Biochemist: The target is an HPr family phosphocarrier protein from Paenibacillus: MEKQFTIKNPQGIHARPAGAIMKKATEYANAQIMLEFNGRKVSAKSITGVLTLGMKAGDIITVSAEGDQAAEAIDAVGAVLETVLD

The starting antibody Fv, numbered sequentially along each chain, is: VH: QVQLVQSGAEVKKPGASVKVSCKASGYNFDDYPISWVRQAPGQGIEWMGWILGIHGMSNYAQKVQGRVTMTTDRSTSTAYMDLRSLRSDDTAVYYCARLEIFYDADSGSIFIMDVWGQGTTVTVSS VL: DVVMTQSPLSLPVTLGQPASISCRSSQSYVFLDGITLLNWFQQRPGQSPRRLIYKVSNRASGVPDRFSGSGSGTDFTLKISRVEAEDVGFYYCMQMTLESATFGGGTKVEIK

Here is the predicted structure of the unmutated complex.
């Protein structure tokens, strides 16, 4: 299952927001959570993977998950993607 | 095999600049940041920062911020470290190293400088 | 910034005997969720550093099991259970985040 989310951070996803995304994703230990943008698909639990997407304000990101609590995991990670962090 | 090959030794005067190159091979350059460190003669290792080739993201150590610029050329898989306004205490061996940071369910976040370049000696003397 | 202090600075050892290196950080540094990110590196004479231990106690691939790491909080230890001739060189502890990395001053291990 998957949903799309829009990046709200005006400065895009740098180290701090990437860490927040990874931290939220790791709360779902039994879910495989993926982020997809511009033909790259990476684990939300990998900070370097998240950074390689180069997400900027206004970009539309697909969050997908498989496993336990997949729907909750998608919504939780997506909420972090739409959070403004510095 | 994963390999980082650095440019040759440099001798510079105070006030000059130096640009050290680090050519990567054996992996997808876009997937891993390159970290830069230096080691002054008889001293320990000092971190200078990292750069991620895709999208140009970088983070510099506070001690060298303002004097260092890290860049990449993705078409040649090469990272560069440009240090300006050189002083005698910038004399060191400069290393690039591949940086991987990933989450492991049992170990948490893991920081790895797993592959290092051979080093570039920069000597700053009047 | 975190300061990493190693002791001893010089460690002469007899072949086949154990060696122990201490690393102390000026403050407890933790990454997300309280995980301590202490690493150990080996630098043989004339070579670049190589990774030995990550996350305090995990051996990197290809590192012999005579190397072990332990510790918590601000105090960490690298042990070599039986020193071999190839273990001569410098050993460094390091803590790293995406925003900074700090190395210890190093410990020279040599055969006496």
């Amino acid at each position: 299952m998957e949903k799309q989310f829009t990046i709200k951070n005006p400065q895009g996803i740098h180290a701090r927001p990437a860490g927040a995304i990874m931290k939220k994703a790791t709360e779902y230990a039994n879910a495989q959570i993926m982020l997809e943008f511009n033909g790259r698909k990476v684990s939300a639990k990998s900070i370097t993977g998240v950074l390689t997407l180069g997400m900027k304000a206004g970009d539309i990101i697909t969050v997908s998950a498989e496993g336990d609590q997949a729907a909750e995991a998608i919504d939780a990670v997506g909420a972090v993607l739409e959070t403004v962090l510095d | 095999q994963v390999q980082l090959v650095q440019s040759g030794a440099e001798v510079k005067k105070p006030g000059a600049s130096v640009k050290v190159s680090c050519k990567a091979s054996g992996y997808n350059f876009d997937d891993y940041p390159i970290s830069w460190v230096r080691q002054a003669p008889g001293q320990g290792i000092e971190w200078m920062g990292w750069i991620l080739g895709i999208h140009g993201m970088s983070n510099y150590a506070q001690k060298v911020q303002g004097r260092v610029t890290m860049t990449t050329d993705r078409s040649t898989s090469t990272a560069y470290m440009d240090l300006r306004s050189l002083r005698s205490d910038d004399t060191a061996v400069y290393y690039c190293a591949r940086l991987e940071i990933f989450y492991d369910a049992d170990s948490g976040s893991i920081f790895i400088m797993d592959v290092w370049g051979q080093g570039t000696t920069v000597t700053v003397s009047s | 910034d975190v300061v990493m202090t190693q002791s001893p600075l010089s460690l002469p050892v007899t072949l086949g005997q154990p060696a122990s290196i201490s690393c102390r950080s000026s403050q407890s540094y933790v990454f997300l969720d309280g995980i301590t990110l202490l690493n150990w590196f080996q630098q043989r004479p004339g070579q670049s550093p190589r990774r030995l231990i990550y996350k305090v106690s995990n051996r990197a691939s290809g590192v012999p099991d005579r190397f072990s790491g332990s510790g918590s909080g601000t105090d960490f230890t690298l042990k070599i259970s039986r020193v071999e001739a190839e273990d001569v060189g410098f050993y460094y502890c390091m803590q790293m985040t995406l925003e900074s990395a700090t190395f210890g001053g190093g410990t020279k291990v040599e055969i006496k």

Structural biologist: Every structure and outcome here comes from prediction, not from measured binding.

Biochemist: The first trial is heavy D30N + E100N, in CDR-H1 and CDR-H3. What do those acids touch?

Structural biologist: That is unclear, because the starting design cannot be placed reliably on the target. Predicted affinity stays about level. Replacing both acids with amides leaves the placement uncertain, so we keep the starting design.

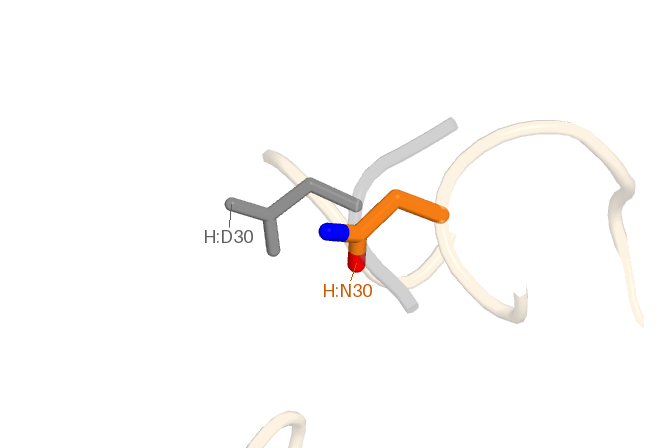
Heavy D30N has no target residue near enough to draw; close-ups show old side chains in gray, new ones in orange and target residues in blue. The close-ups each come from a single predicted structure, whose polar contacts are dashed; the text counts only contacts that most of the models share.

Biochemist: What about heavy I101G + A105D, both in CDR-H3?

Structural biologist: Neither original residue has assignable contacts. Predicted affinity rises, and this becomes the current lead. A defined pose emerges, with the heavy G101 backbone hydrogen-bonding to target T48, while heavy D105 finds no consistent partner. Glycine may let the loop approach more closely, but the pair comes together, so neither gets sole credit.

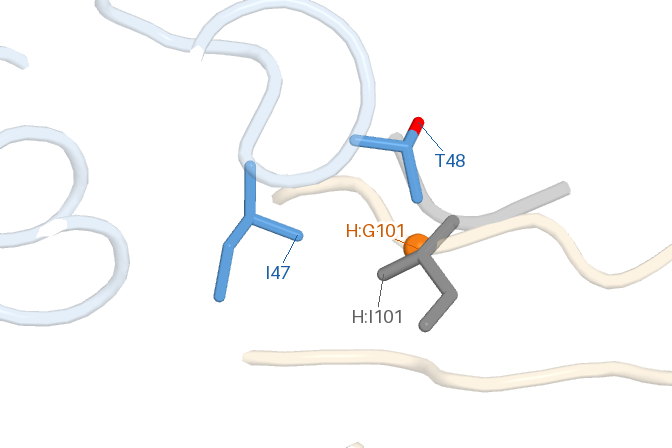
Heavy I101G is shown with target I47 and T48.

Biochemist: Light L98, in CDR-L3, rests against target A15 and I47. How does L98G fare?

Structural biologist: Predicted affinity falls sharply, and the pose becomes uncertain. Glycine has no side chain, so it probably leaves that hydrophobic patch uncovered.

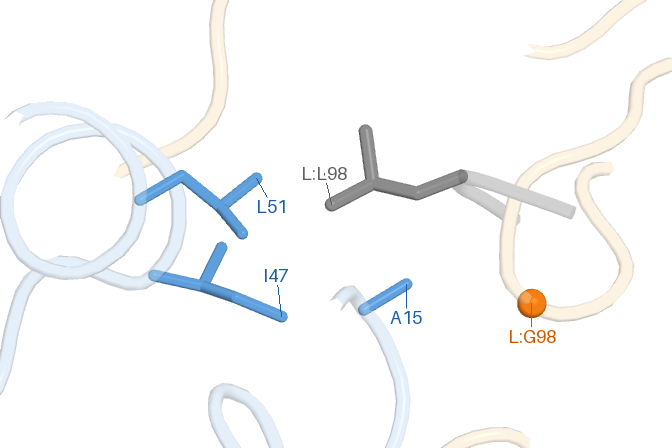
Light L98G is overlaid on the earlier pose, with target A15, I47 and L51.

Biochemist: And heavy G101S, where the backbone bonds to target T48?

Structural biologist: There is little change in predicted affinity. Serine hydrogen-bonds to both the backbone and side chain of target T48. A small polar residue seems to fit without a net gain, so glycine stays.

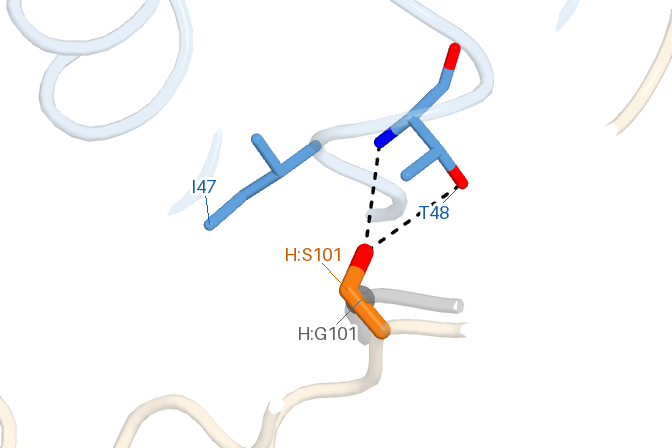
Heavy G101S is shown with target I47 and T48.

Biochemist: Heavy F111, in CDR-H3, leans on target I47. What does F111S do?

Structural biologist: Predicted affinity holds roughly steady, and the current lead is unchanged. Serine makes no lasting contact. The ring may be dispensable because light F31 and L98 also cover target I47.

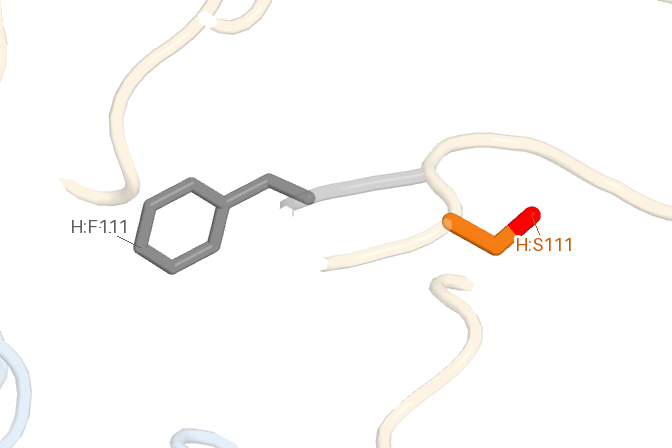
Heavy F111S is shown with the old binder overlaid on the new pose and no target residue near enough to draw.

Biochemist: Next is heavy P33H, in CDR-H1, where proline sits against target T48.

Structural biologist: Predicted affinity is about the same, so proline stays. Histidine touches target T48 and hydrogen-bonds to it, but the antibody binds in a different pose, so this is no clean test of that bond's worth.

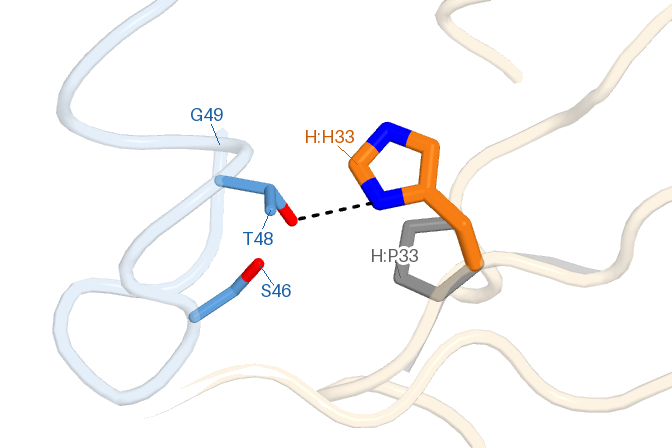
Heavy P33H is shown with target S46, T48 and G49.

Biochemist: Suppose light L98, beside target A15 and I47, becomes asparagine: L98N?

Structural biologist: Predicted affinity falls steeply, with no dependable pose. Asparagine is near leucine in size but polar. Together with the glycine result, that suggests this spot needs nonpolar bulk.

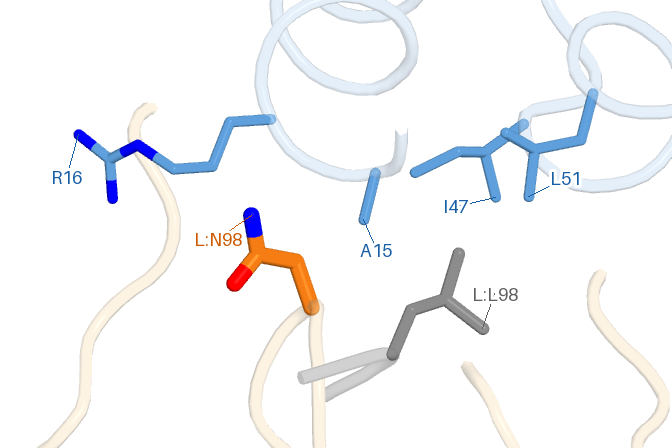
Light L98N is overlaid on the earlier pose, with target A15, R16, I47 and L51.

Biochemist: Light F31, in CDR-L1, also contacts target I47. What happens with F31R?

Structural biologist: A large fall in predicted affinity follows, and the antibody no longer settles in a clear position. A charged side chain is probably a poor substitute for an aromatic ring against isoleucine.

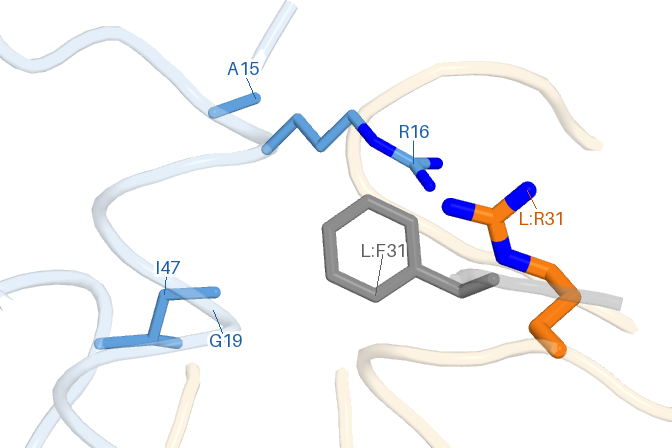
Light F31R is shown with target A15, R16, G19 and I47.

Biochemist: Now heavy H55N, in CDR-H2. What does the histidine do?

Structural biologist: It hydrogen-bonds to the target T52 backbone and lies against target T52, L53 and G54. With the substitution, predicted affinity rises, giving a new current lead. Asparagine bonds to the target L51 backbone instead. The compact amide may suit that backbone better, though the contacts alone don't explain why less packing wins.

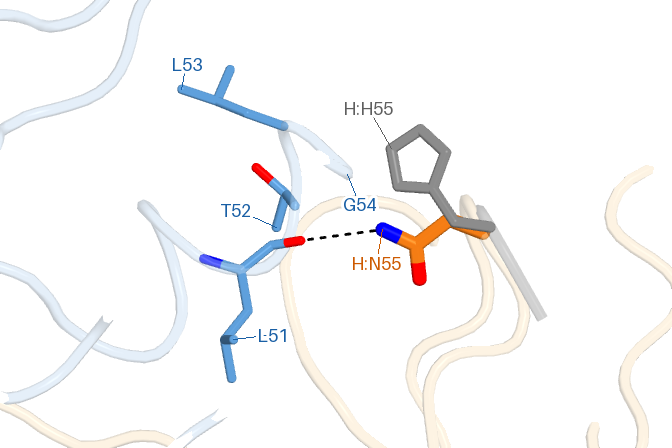
Heavy H55N is shown with target L51, T52, L53 and G54.

Biochemist: Heavy W50, also in CDR-H2, only grazes target L51. How about W50G?

Structural biologist: Predicted affinity falls a long way, and the pose is no longer trustworthy. So slight a contact hardly explains that. The tryptophan may support the neighboring loops.

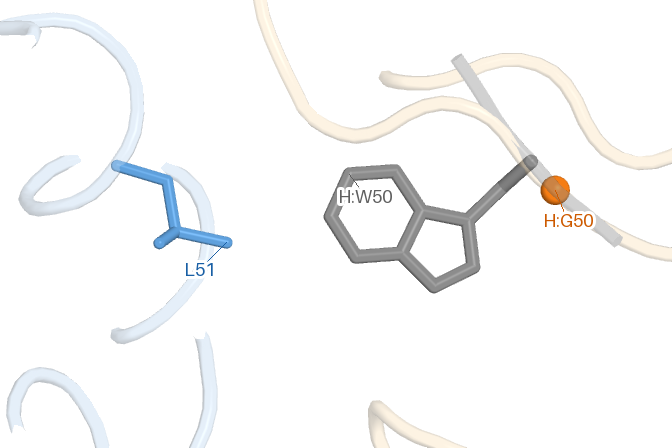
Heavy W50G is overlaid on the earlier pose, with target L51.

Biochemist: Heavy Y103, in CDR-H3, lies against target M22 and T26. What comes of Y103E?

Structural biologist: Predicted affinity falls. Glutamate touches target S46 instead. The heavy G101 backbone bond to target T48 disappears, as does a contact between light F31 and target G19. The ring probably helps seat the whole loop.

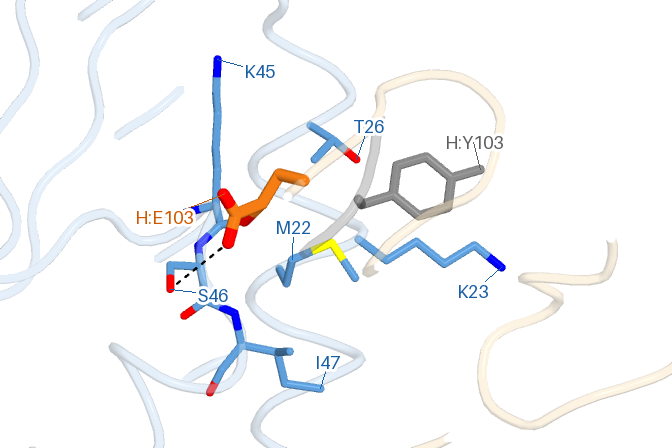
Heavy Y103E is shown with target M22, K23, T26, K45, S46 and I47.

Biochemist: And the opposite charge in place of that tyrosine, heavy Y103K?

Structural biologist: Again predicted affinity falls. Lysine has no stable partner, the pose shifts, and the same neighboring contacts vanish. Heavy F111 reaches target T48 and light F31 reaches target M22, apparently without making up the loss.

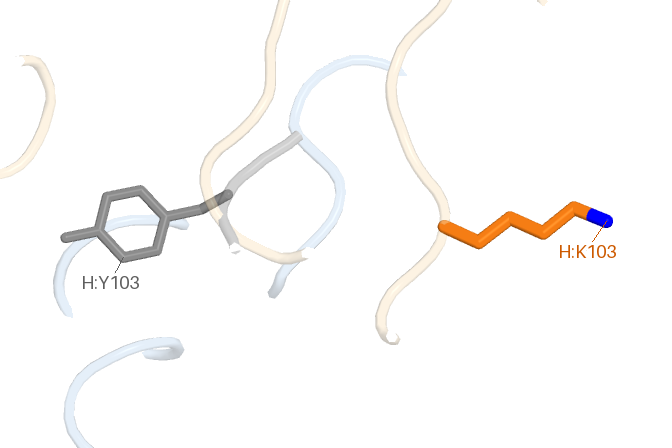
Heavy Y103K is shown with no target residue near enough to draw.

Biochemist: Heavy Y103R puts arginine at the same site, by target M22 and T26.

Structural biologist: Here predicted affinity falls heavily. Arginine just brushes target S43, K45 and S46, and those heavy G101 and light F31 contacts go again. Since both charges do worse, losing the aromatic packing is the likely common cause.

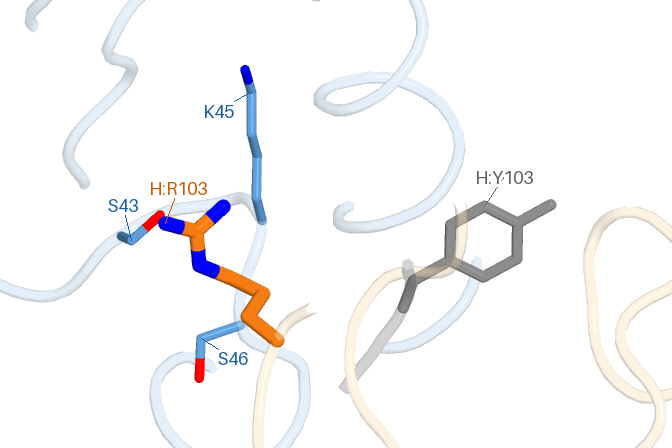
Heavy Y103R is shown with target S43, K45 and S46.

Biochemist: What about heavy L52Y + G101Y?

Structural biologist: Heavy L52, in CDR-H2, covers target L51 and T52, while the heavy G101 backbone bonds to target I47 and T48. The fall in predicted affinity is large. In a different pose, heavy Y52 meets target V42, S46 and G49 and bonds to the target S43 backbone; heavy Y101 rests on target I47. The rings may be too bulky for the earlier arrangement, but either could be responsible.

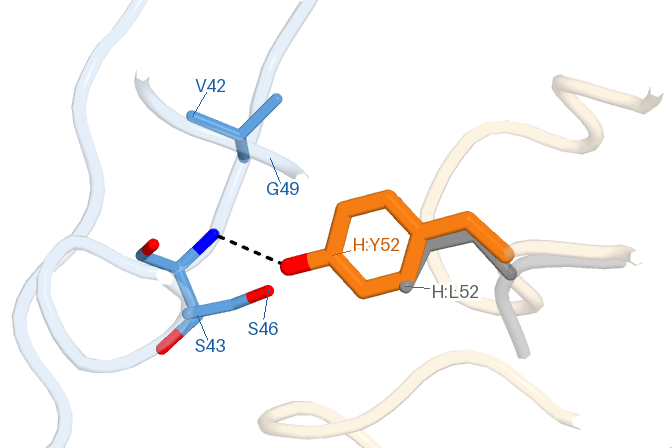
Heavy L52Y is shown with target V42, S43, S46 and G49.

Biochemist: Then heavy D31V + W50Y?

Structural biologist: Heavy D31, in CDR-H1, forms a salt bridge with target R40, and heavy W50 skims target L51. Predicted affinity falls markedly, leaving no credible pose. Valine cannot make the salt bridge, and tyrosine may not fill the tryptophan's space. Their effects can't be separated.

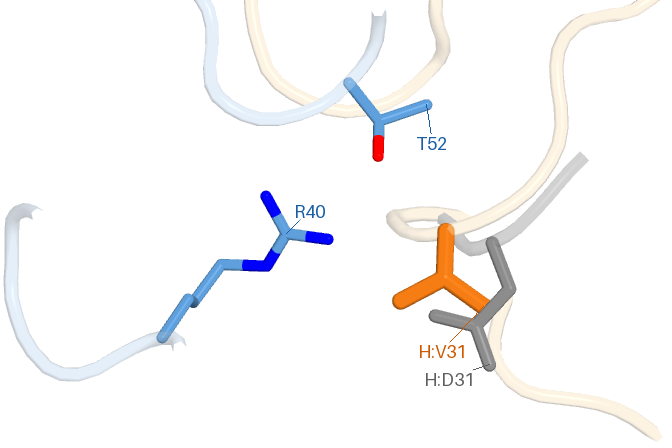
Heavy D31V is shown with target R40 and T52.

Biochemist: Light L32, in CDR-L1, touches target G19. How does L32F do?

Structural biologist: Predicted affinity rises, and this becomes the current lead. Phenylalanine spreads across target M22, K23 and T26. Light F31 moves from target G19 to M22, and light L98 trades target A15 for T48. The broader ring probably covers more of the helix's nonpolar surface, including the lysine's hydrocarbon stem.

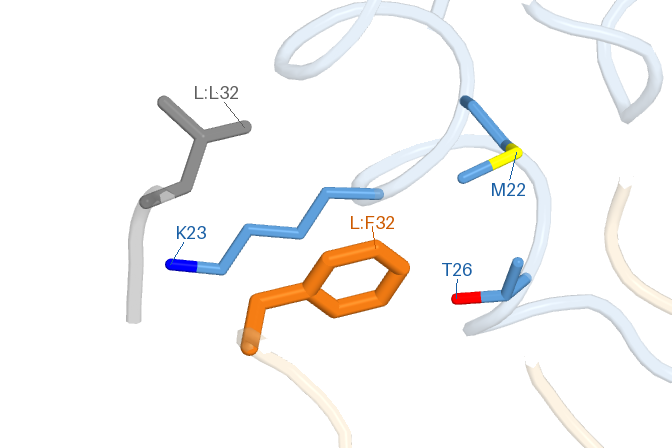
Light L32F is shown with target M22, K23 and T26.

Biochemist: And heavy L52I + G101D?

Structural biologist: Heavy L52 contacts target L51 and T52, and the heavy G101 backbone bonds to target I47 and T48. Predicted affinity falls substantially. Heavy I52 retains only target L51, while heavy D101 hydrogen-bonds to target S46, T48 and the I47 backbone. The pose shifts: heavy F111 gains target T48 and light L98 regains target A15, but heavy F102 leaves target S46, and heavy Y103 loses target M22 and its backbone bond to target K45. The new bonds seem not to repay that displacement, though neither substitution is tested alone.

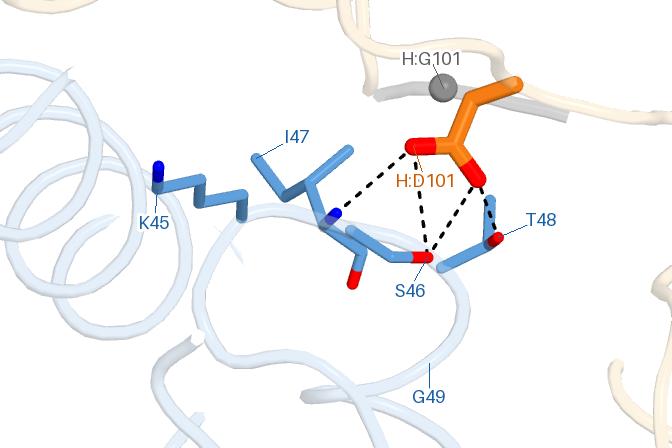
Heavy G101D is shown with target K45, S46, I47, T48 and G49.

Biochemist: Which design is best overall?

Structural biologist: The one carrying heavy I101G + A105D + H55N and light L32F. Its predicted affinity is far above the start's, and its modelled interface is well defined. Its sequence is: VH: QVQLVQSGAEVKKPGASVKVSCKASGYNFDDYPISWVRQAPGQGIEWMGWILGINGMSNYAQKVQGRVTMTTDRSTSTAYMDLRSLRSDDTAVYYCARLEGFYDDDSGSIFIMDVWGQGTTVTVSS VL: DVVMTQSPLSLPVTLGQPASISCRSSQSYVFFDGITLLNWFQQRPGQSPRRLIYKVSNRASGVPDRFSGSGSGTDFTLKISRVEAEDVGFYYCMQMTLESATFGGGTKVEIK

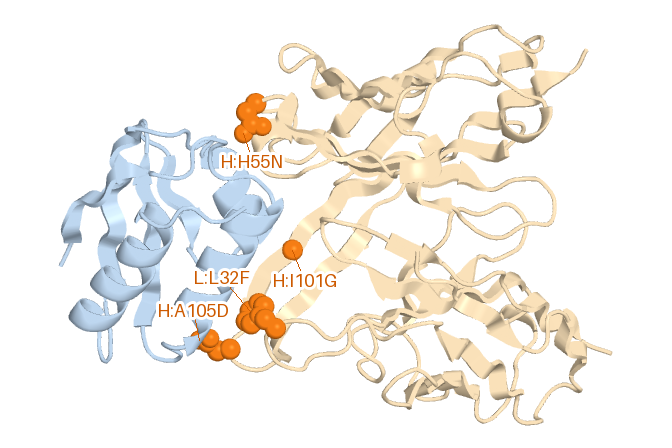
The final complex shows the target in pale blue, the binder in pale orange and the changed side chains as orange spheres.

Biochemist: So what does this target want from a binder?

Structural biologist: The predictions favor hydrophobic cover on its helices: leucine at light 98 against target I47 and T48, and aromatic rings at light 31, light 32 and heavy 103 around target M22, K23 and T26. They favor a small residue at heavy 101, where glycine's backbone bonds to target I47 and T48. Around target L51, they favor tryptophan at heavy 50 and asparagine at heavy 55.

The best model also has heavy L52 on target L51 and T52, and salt bridges from heavy D31 to target R40 and heavy D105 to target K45, though none of these is tested alone. Heavy 33 and 111 appear more forgiving.

The predictions argue against charge at heavy 103, arginine at light 31, a tiny or polar residue at light 98, and stripping away the heavy W50 ring. They also discourage changing heavy 52 and 101 together, and give no reason to trade established packing for extra hydrogen bonds.